User: The target is the bacterial HicB-like antitoxin of toxin-antitoxin system domain-containing protein.

Target sequence: MKFIYPAVFKKKTDGGYAAYFPDLEFCEASGETLDDAIDNANEAARTWITVELEEDEPILPHVSDPEDILLAEDELIRNISVNIRFYEGWDE

Starting nanobody, numbered sequentially along the chain: QLQLVESGGGLVQAGGSLRLSCTASGSYRRIGWFRQGPGKEREFVAYINSSGSASYYADSVKGRFTISRDNAKNTLYLQMNSLKSEDTAVYYCAASVYGYSYPLVWGKGTRVTVSS

In silico complex, binder last:
Amino acid sequence: MKFIYPAVFKKKTDGGYAAYFPDLEFCEASGETLDDAIDNANEAARTWITVELEEDEPILPHVSDPEDILLAEDELIRNISVNIRFYEGWDE
Amino acid sequence: QLQLVESGGGLVQAGGSLRLSCTASGSYRRIGWFRQGPGKEREFVAYINSSGSASYYADSVKGRFTISRDNAKNTLYLQMNSLKSEDTAVYYCAASVYGYSYPLVWGKGTRVTVSS
């Protein structure tokens, strides 16, 4: 299954990037470069969504429109695409 | 109405250990810890889902901190080992409630000071 959520990346004063997801509470990442921060944001979101899908009654948050997200001057936004695979009925 | 009460903060030497507690007065979807060090922005530390089946850690604490919960007491724990001066912060318990339609619920925080 494919999931897409926007992430906001902020350039840090000491170098690197910090990332958060407006729609995914607790979901944060960072990296020494933008590319590293994007990769780490992808892994953080994949884990976040996997944890939610393991609940008895999963509730996936609303996906914000990137155009509705207010960005500071040192911020940028990227859609993060996550693919999750699982097997059902294969463990017997 | 969900309320969160933290305890267990204090002064500890570098290399030492401390356990934080957070007692919840209601139901939540995810619960976890954030921290805010002197002159820094609040940052994520760890979360655990309501069943306790899955947990996640910030890279800066992975391998040193363990999040867990006691369902009978509706209490969240953060075991902090191998503490460093960088871990000095006010630690906040925070929870997302069912529906994800509202901001996080926050505790008042508990102060941890790690001395060299």

Every structure and binding outcome discussed here is computed rather than measured.

In the first trial, should N49S/G99P be considered a downgrade from the starting design?

Expert: No, it is a predicted upgrade, and both substitutions carry forward. The shorter S49 gives up asparagine's packing against target V51 but keeps a hydrogen bond to target E55, while P99 loses glycine's faint contact with target I59. Elsewhere, binder S51 gains hydrogen bonds to E55 and binder Y98 settles against I59, so the benefit may come from repositioned neighbours.

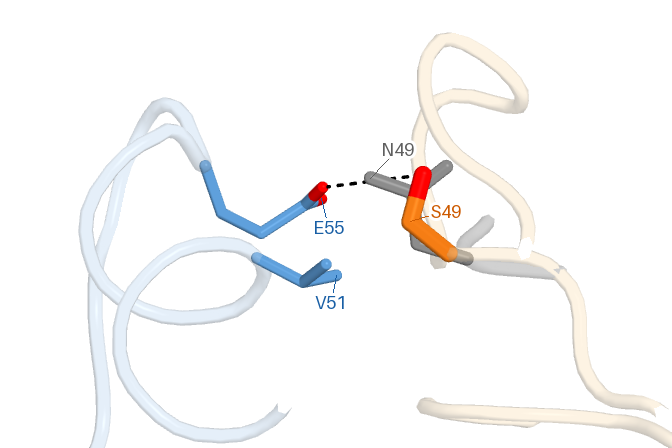
N49S beside target V51 and E55, with the old side chain gray, the new one orange and target residues blue. These views use one predicted model apiece and draw its polar contacts as dashes; a bond that most other predictions lack is treated as absent in the text.

User: Is Y98W/Y100M a gain-of-affinity pair of substitutions?

Expert: No, it reduces predicted affinity. W98 rests on target I59 as the tyrosine does. Y100, however, lies against target W48, E52, I59 and P61 and hydrogen-bonds to E52, whereas M100 finds no lasting partner. Losing those contacts with nothing in return may explain the decline.

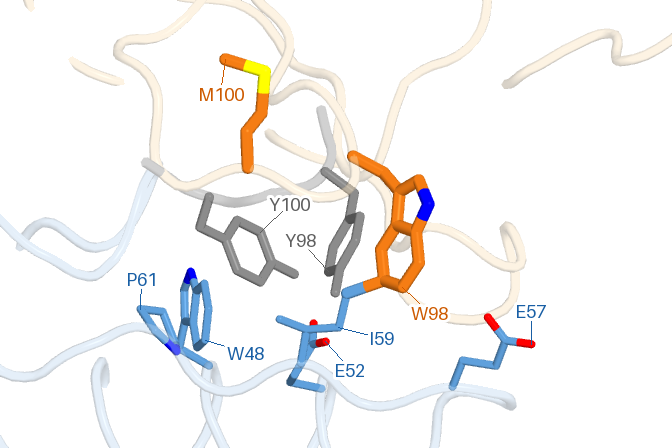
Y98W/Y100M with target W48, E52, I59 and P61.

User: Would S50N/S51Y/A94I bind more weakly than the best design so far, or more strongly?

Expert: Much more weakly, the predictions suggest. Beforehand, S50 grazes target E55, S51 hydrogen-bonds to it, and A94 sits against target F26. The larger side chains might crowd either spot, but the variant has no reliable binding pose in which to check.

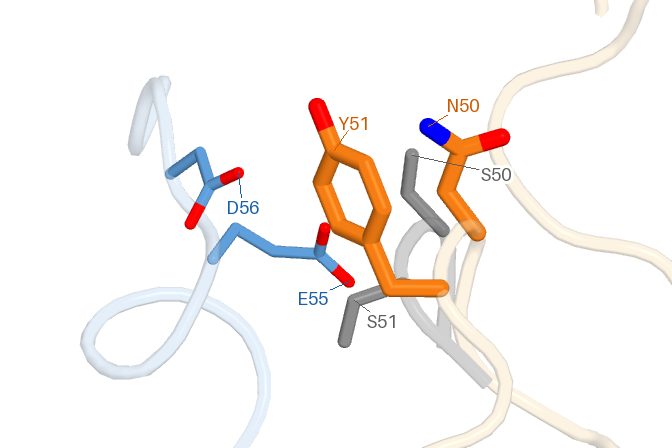
S50N/S51Y near target E55 and D56.

User: Would R29N/Y47W/Y98A be a step backward for this binder?

Expert: Yes, predicted binding worsens greatly. R29 forms a salt bridge with target E52 and a hydrogen bond to the backbone of target E57. Y47 covers target F26, W48 and V51, and Y98 meets target I59. The variant cannot be placed confidently, so lost charge and altered aromatic packing are only candidate causes.

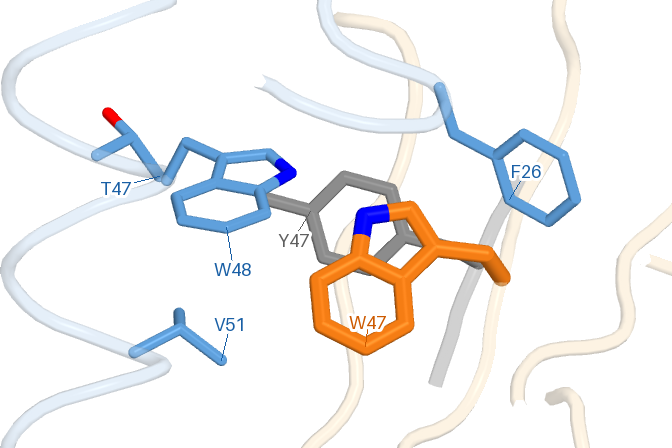
Y47W among target F26, T47, W48 and V51.

User: Should R30F/G32M/S51G count as a downgrade?

Expert: Yes, a large predicted downgrade. R30 does two jobs, lying against target F26 and W48 while making polar bonds to target E52 and the W48 backbone. Phenylalanine can offer only the packing. G32M also adds bulk beside F26, and S51G removes a hydroxyl at target E55. The new contacts are uncertain.

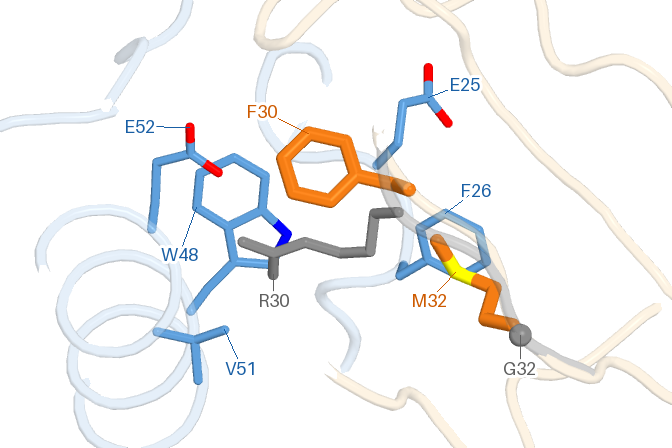
R30F/G32M laid onto the earlier design's pose, with target F26, W48 and E52.

User: Does R29K/Y47F/S51T bring a gain in affinity?

Expert: No, computed affinity falls sharply. F47 preserves the packing on target F26, W48 and V51. K29 keeps a positive charge but loses arginine's links to target E52, E57 and I59, leaning on target E55 instead. Binder T51 and S49 make no hydrogen bonds to E55. New contacts with target A44, N40 and E25 apparently fail to compensate.

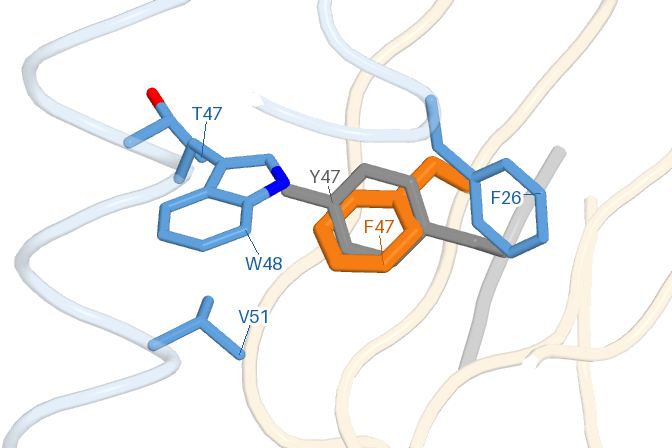
Y47F with target F26, T47, W48 and V51.

User: Would S53N/Y56F/Y98Q make binding weaker or stronger?

Expert: Far weaker, by prediction. F56 retains tyrosine's contact with target T47 and adds target A44. But the polar Q98 leaves target I59, N53 loses a glancing contact with target E55, and binder S51 loses its backbone hydrogen bond to E55. These losses plausibly outweigh the added packing.

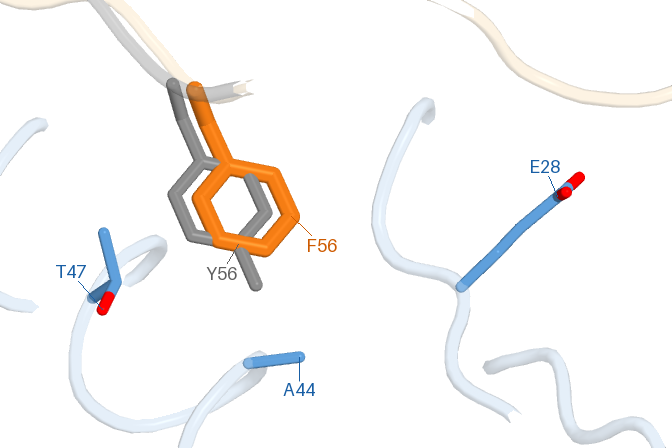
Y56F beside target E28, A44 and T47.

User: Would I31M/Y100G be a step backward?

Expert: No, it is a predicted step forward and becomes the best design so far. Position 31 only brushes target F26 either way. G100 surrenders tyrosine's broad contacts, but its backbone hydrogen-bonds to target E25. Binder S96 also engages E25 and binder P99 reaches target I59, although the bonds from binder E41 to target K10 and binder F44 to target E28 disappear. Glycine may let the loop settle in a way that methionine does not.

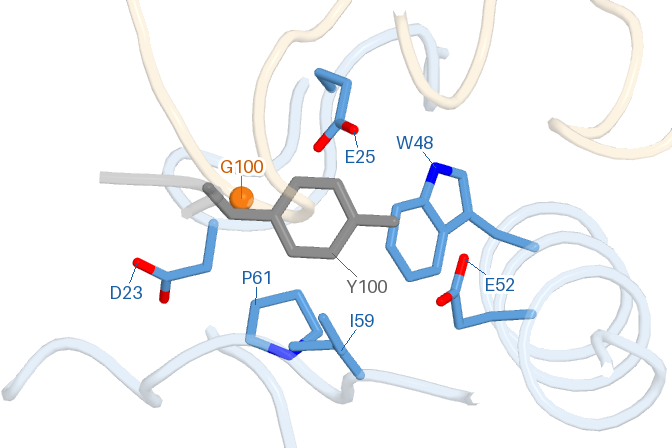
Y100G with target E25, W48, E52, I59 and P61.

User: Is Y47L/Y98V/P99W a downgrade from that design?

Expert: Yes, a severe one in the predictions, with no dependable pose. Y47 loses the ring that lies on target F26, W48 and V51, while Y98 and P99, both against target I59, change size and shape. All the replacements are hydrophobic, which suggests that fit matters here beyond hydrophobicity alone.

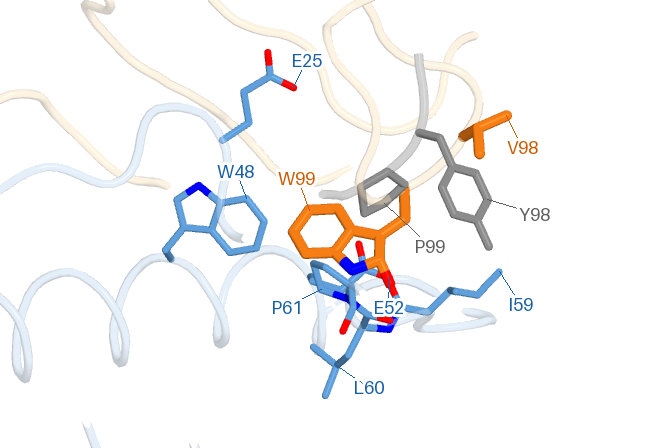
Y98V/P99W near target W48, I59 and P61.

User: Is R30V/Y47L/S51T a gain-of-affinity combination?

Expert: No, expected affinity drops steeply. Valine cannot reproduce the salt bridge from R30 to target E52, leucine lacks Y47's flat face for target F26 and W48, and threonine adds a methyl where S51 bonds to target E55. Any of these could matter, and the variant's placement is unresolved.

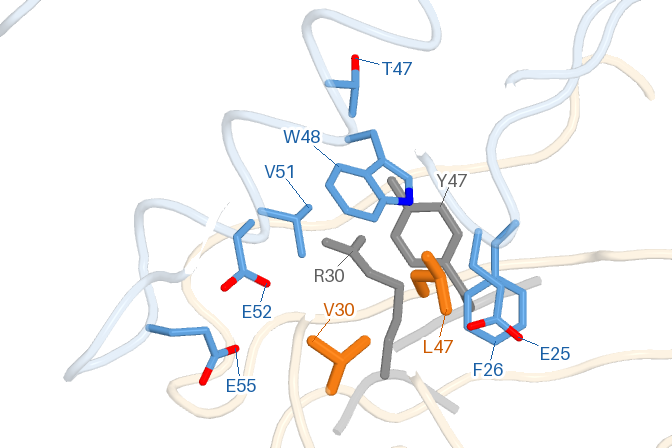
R30V/Y47L with target F26, W48, V51 and E52.

User: Would Y47I/S51F/L104F hold the target more weakly or more strongly?

Expert: Much more weakly, as modelled. Y47 and L104 both touch target F26, with L104 also meeting target E25, so this trial reshapes two sides of one contact. S51F removes the hydroxyl suited to target E55. No trustworthy pose shows what the replacements do.

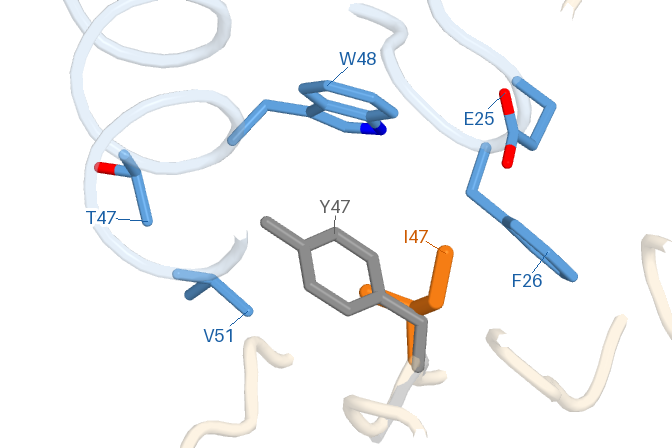
Y47I laid onto the earlier design's pose, with target F26, W48 and V51.

User: Would Y47V/A94M/P99M set this binder back?

Expert: Yes, predicted binding is far worse. Y47 and A94 both border target F26, so valine may leave a gap while methionine crowds the ring. P99M also removes a rigid residue resting on target I59. These remain inferences, since the bound arrangement is unclear.

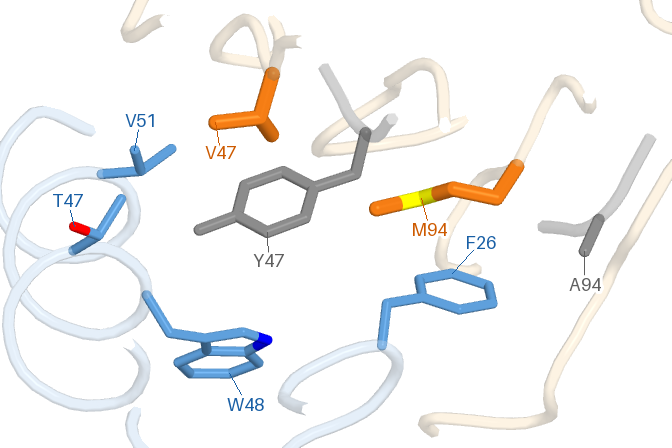
Y47V/A94M around target F26, W48 and V51.

User: Should S50F/A54V/P99Q be considered a downgrade?

Expert: Yes, a major predicted downgrade. F50 still only skims target E55 and V54 still meets target V51, but Q99 trades packing on target I59 for a faint touch of target P61. Binder R29, F44 and Y47 lose contacts with target E57, F26 and W48 respectively, while binder R30 gains target E25. This suggests an unfavorable shift across the interface.

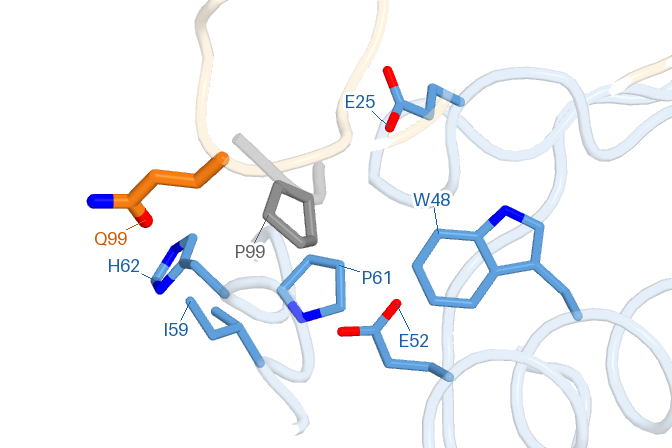
P99Q with target E25, I59 and P61.

User: Does S50G/S53R/A54S increase affinity?

Expert: Yes, predicted affinity improves, and all three are kept. Where S53 merely grazes target E55, R53 forms a salt bridge with target D56 and hydrogen-bonds to the backbone of target E54. S54 keeps alanine's packing on target V51 and adds a hydrogen bond to E54, while position 50 stays marginal. A long, positive side chain plausibly suits this acidic stretch, though the trial does not isolate it.

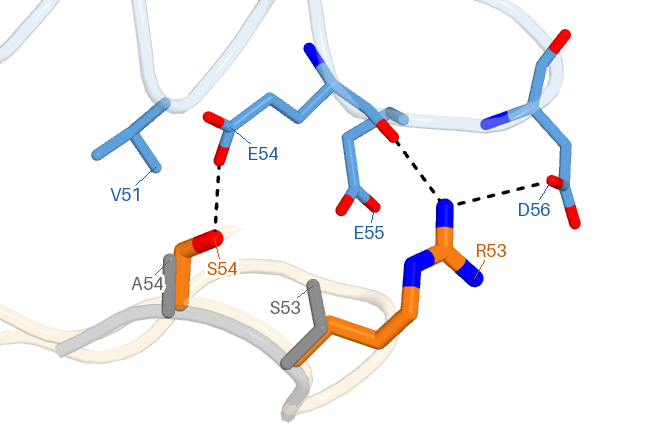
S53R/A54S beside target V51, E54, E55 and D56.

User: Would R29I/R30Y bind more weakly than the best design so far, or more strongly?

Expert: It is expected to bind far more weakly. Both arginines form salt bridges with target E52, and they hydrogen-bond to the target backbone at E57 and W48. The neutral replacements yield no convincing pose, consistent with a need for positive charge here.

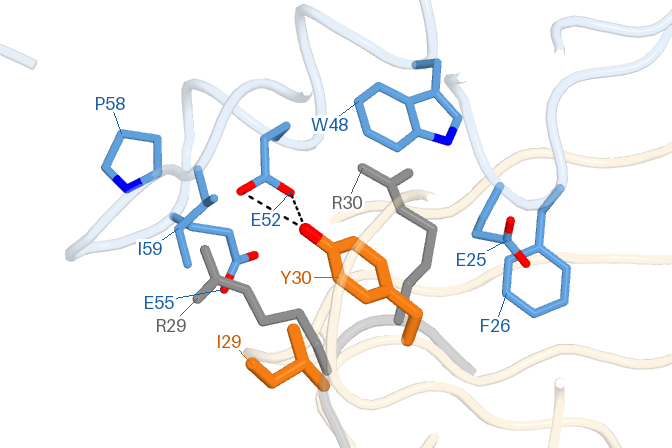
R29I/R30Y with target F26, W48, E52 and I59.

User: Would Y28T/S54G/V97I be a step backward?

Expert: No, it is a modelled step forward, and the substitutions are retained. Binder positions 28 and 97 have no persistent target contact before or after. G54 loses serine's hydrogen bond to target E54 and now scarcely reaches target V51. The contacts do not explain this improvement.

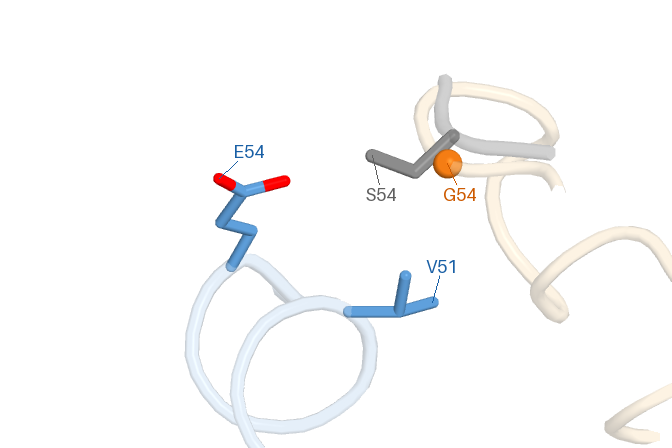
S54G near target V51 and E54.

User: Does R30G/G32Q/G54L amount to a downgrade?

Expert: Yes, a large one by prediction. R30G removes the side chain joining target F26, W48 and E52. The other substitutions add bulk where glycines sit close to target F26 and V51. Lost anchoring and crowding are both possible, but the new geometry is too uncertain to tell.

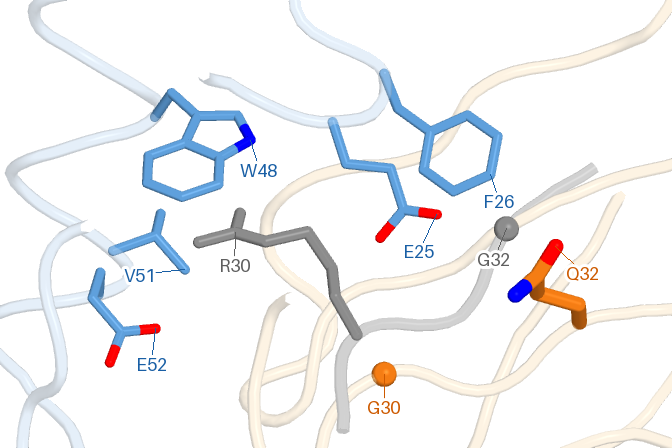
R30G/G32Q with target F26, W48 and E52.

User: Is R30V/G32V/G50K a gain-of-affinity set of substitutions?

Expert: No, it greatly reduces computed affinity, and no credible pose emerges. V30 lacks arginine's charge for target E52, and V32 may intrude on target F26. K50 puts a positive charge where glycine lies near target E55, but any attraction appears insufficient to rescue the combination.

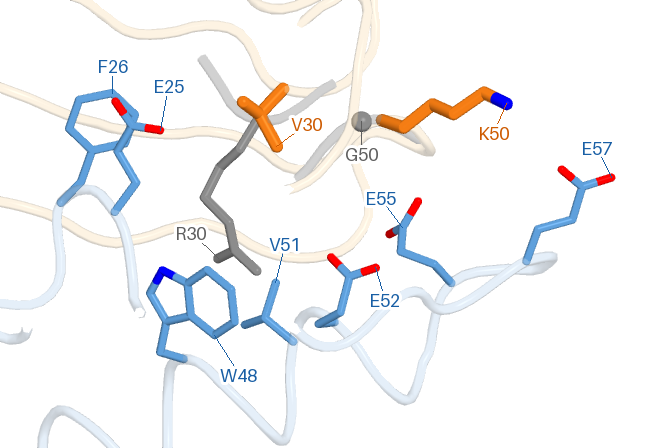
R30V/G50K with target F26, W48, E52 and E55.

User: Which design is best overall, and what does this target want from a binder?

Expert: The best carries Y28T/I31M/N49S/S50G/S53R/A54G/V97I/G99P/Y100G. It is predicted to bind far better than the start, with a confidently modelled interface.

Its sequence is: QLQLVESGGGLVQAGGSLRLSCTASGSTRRMGWFRQGPGKEREFVAYISGSGRGSYYADSVKGRFTISRDNAKNTLYLQMNSLKSEDTAVYYCAASIYPGSYPLVWGKGTRVTVSS

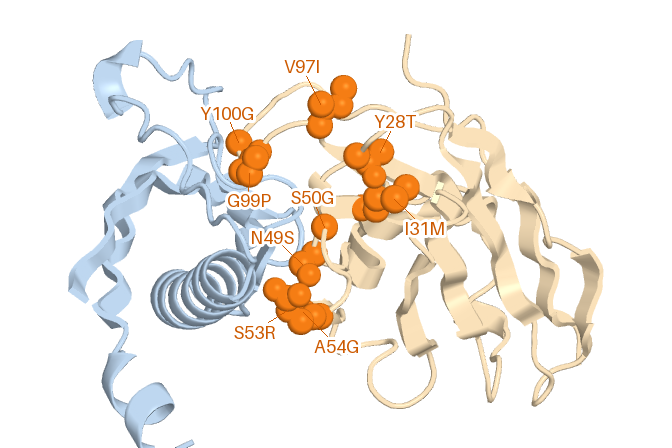
The final complex, with the target pale blue, the binder pale orange and side chains that differ from the start as orange spheres.

The predictions favor a closely fitted hydrophobic centre with polar partners for the acidic residues around it. Binder F34, F44, Y47, A94 and L104 surround target F26, with the aromatic Y47 also covering target W48 and V51. Binder Y56 rests on target T47, and binder Y98 and P99 on target I59.

For the acidic residues, they favor arginines at binder positions 29 and 30 for target E52 and at 53 for target D56, along with serines at 49 and 51 for target E55. Binder S96 and the backbone of G100 bond to target E25, while binder Y102 bonds to the target backbone at F21 and L24.

In the binder, they argue against replacing R29, R30, Y47, S51 or Y98, and against adding bulk at 32, 50, 54 or 94. Every trial combines substitutions, so these cautions reflect recurring patterns rather than isolated effects.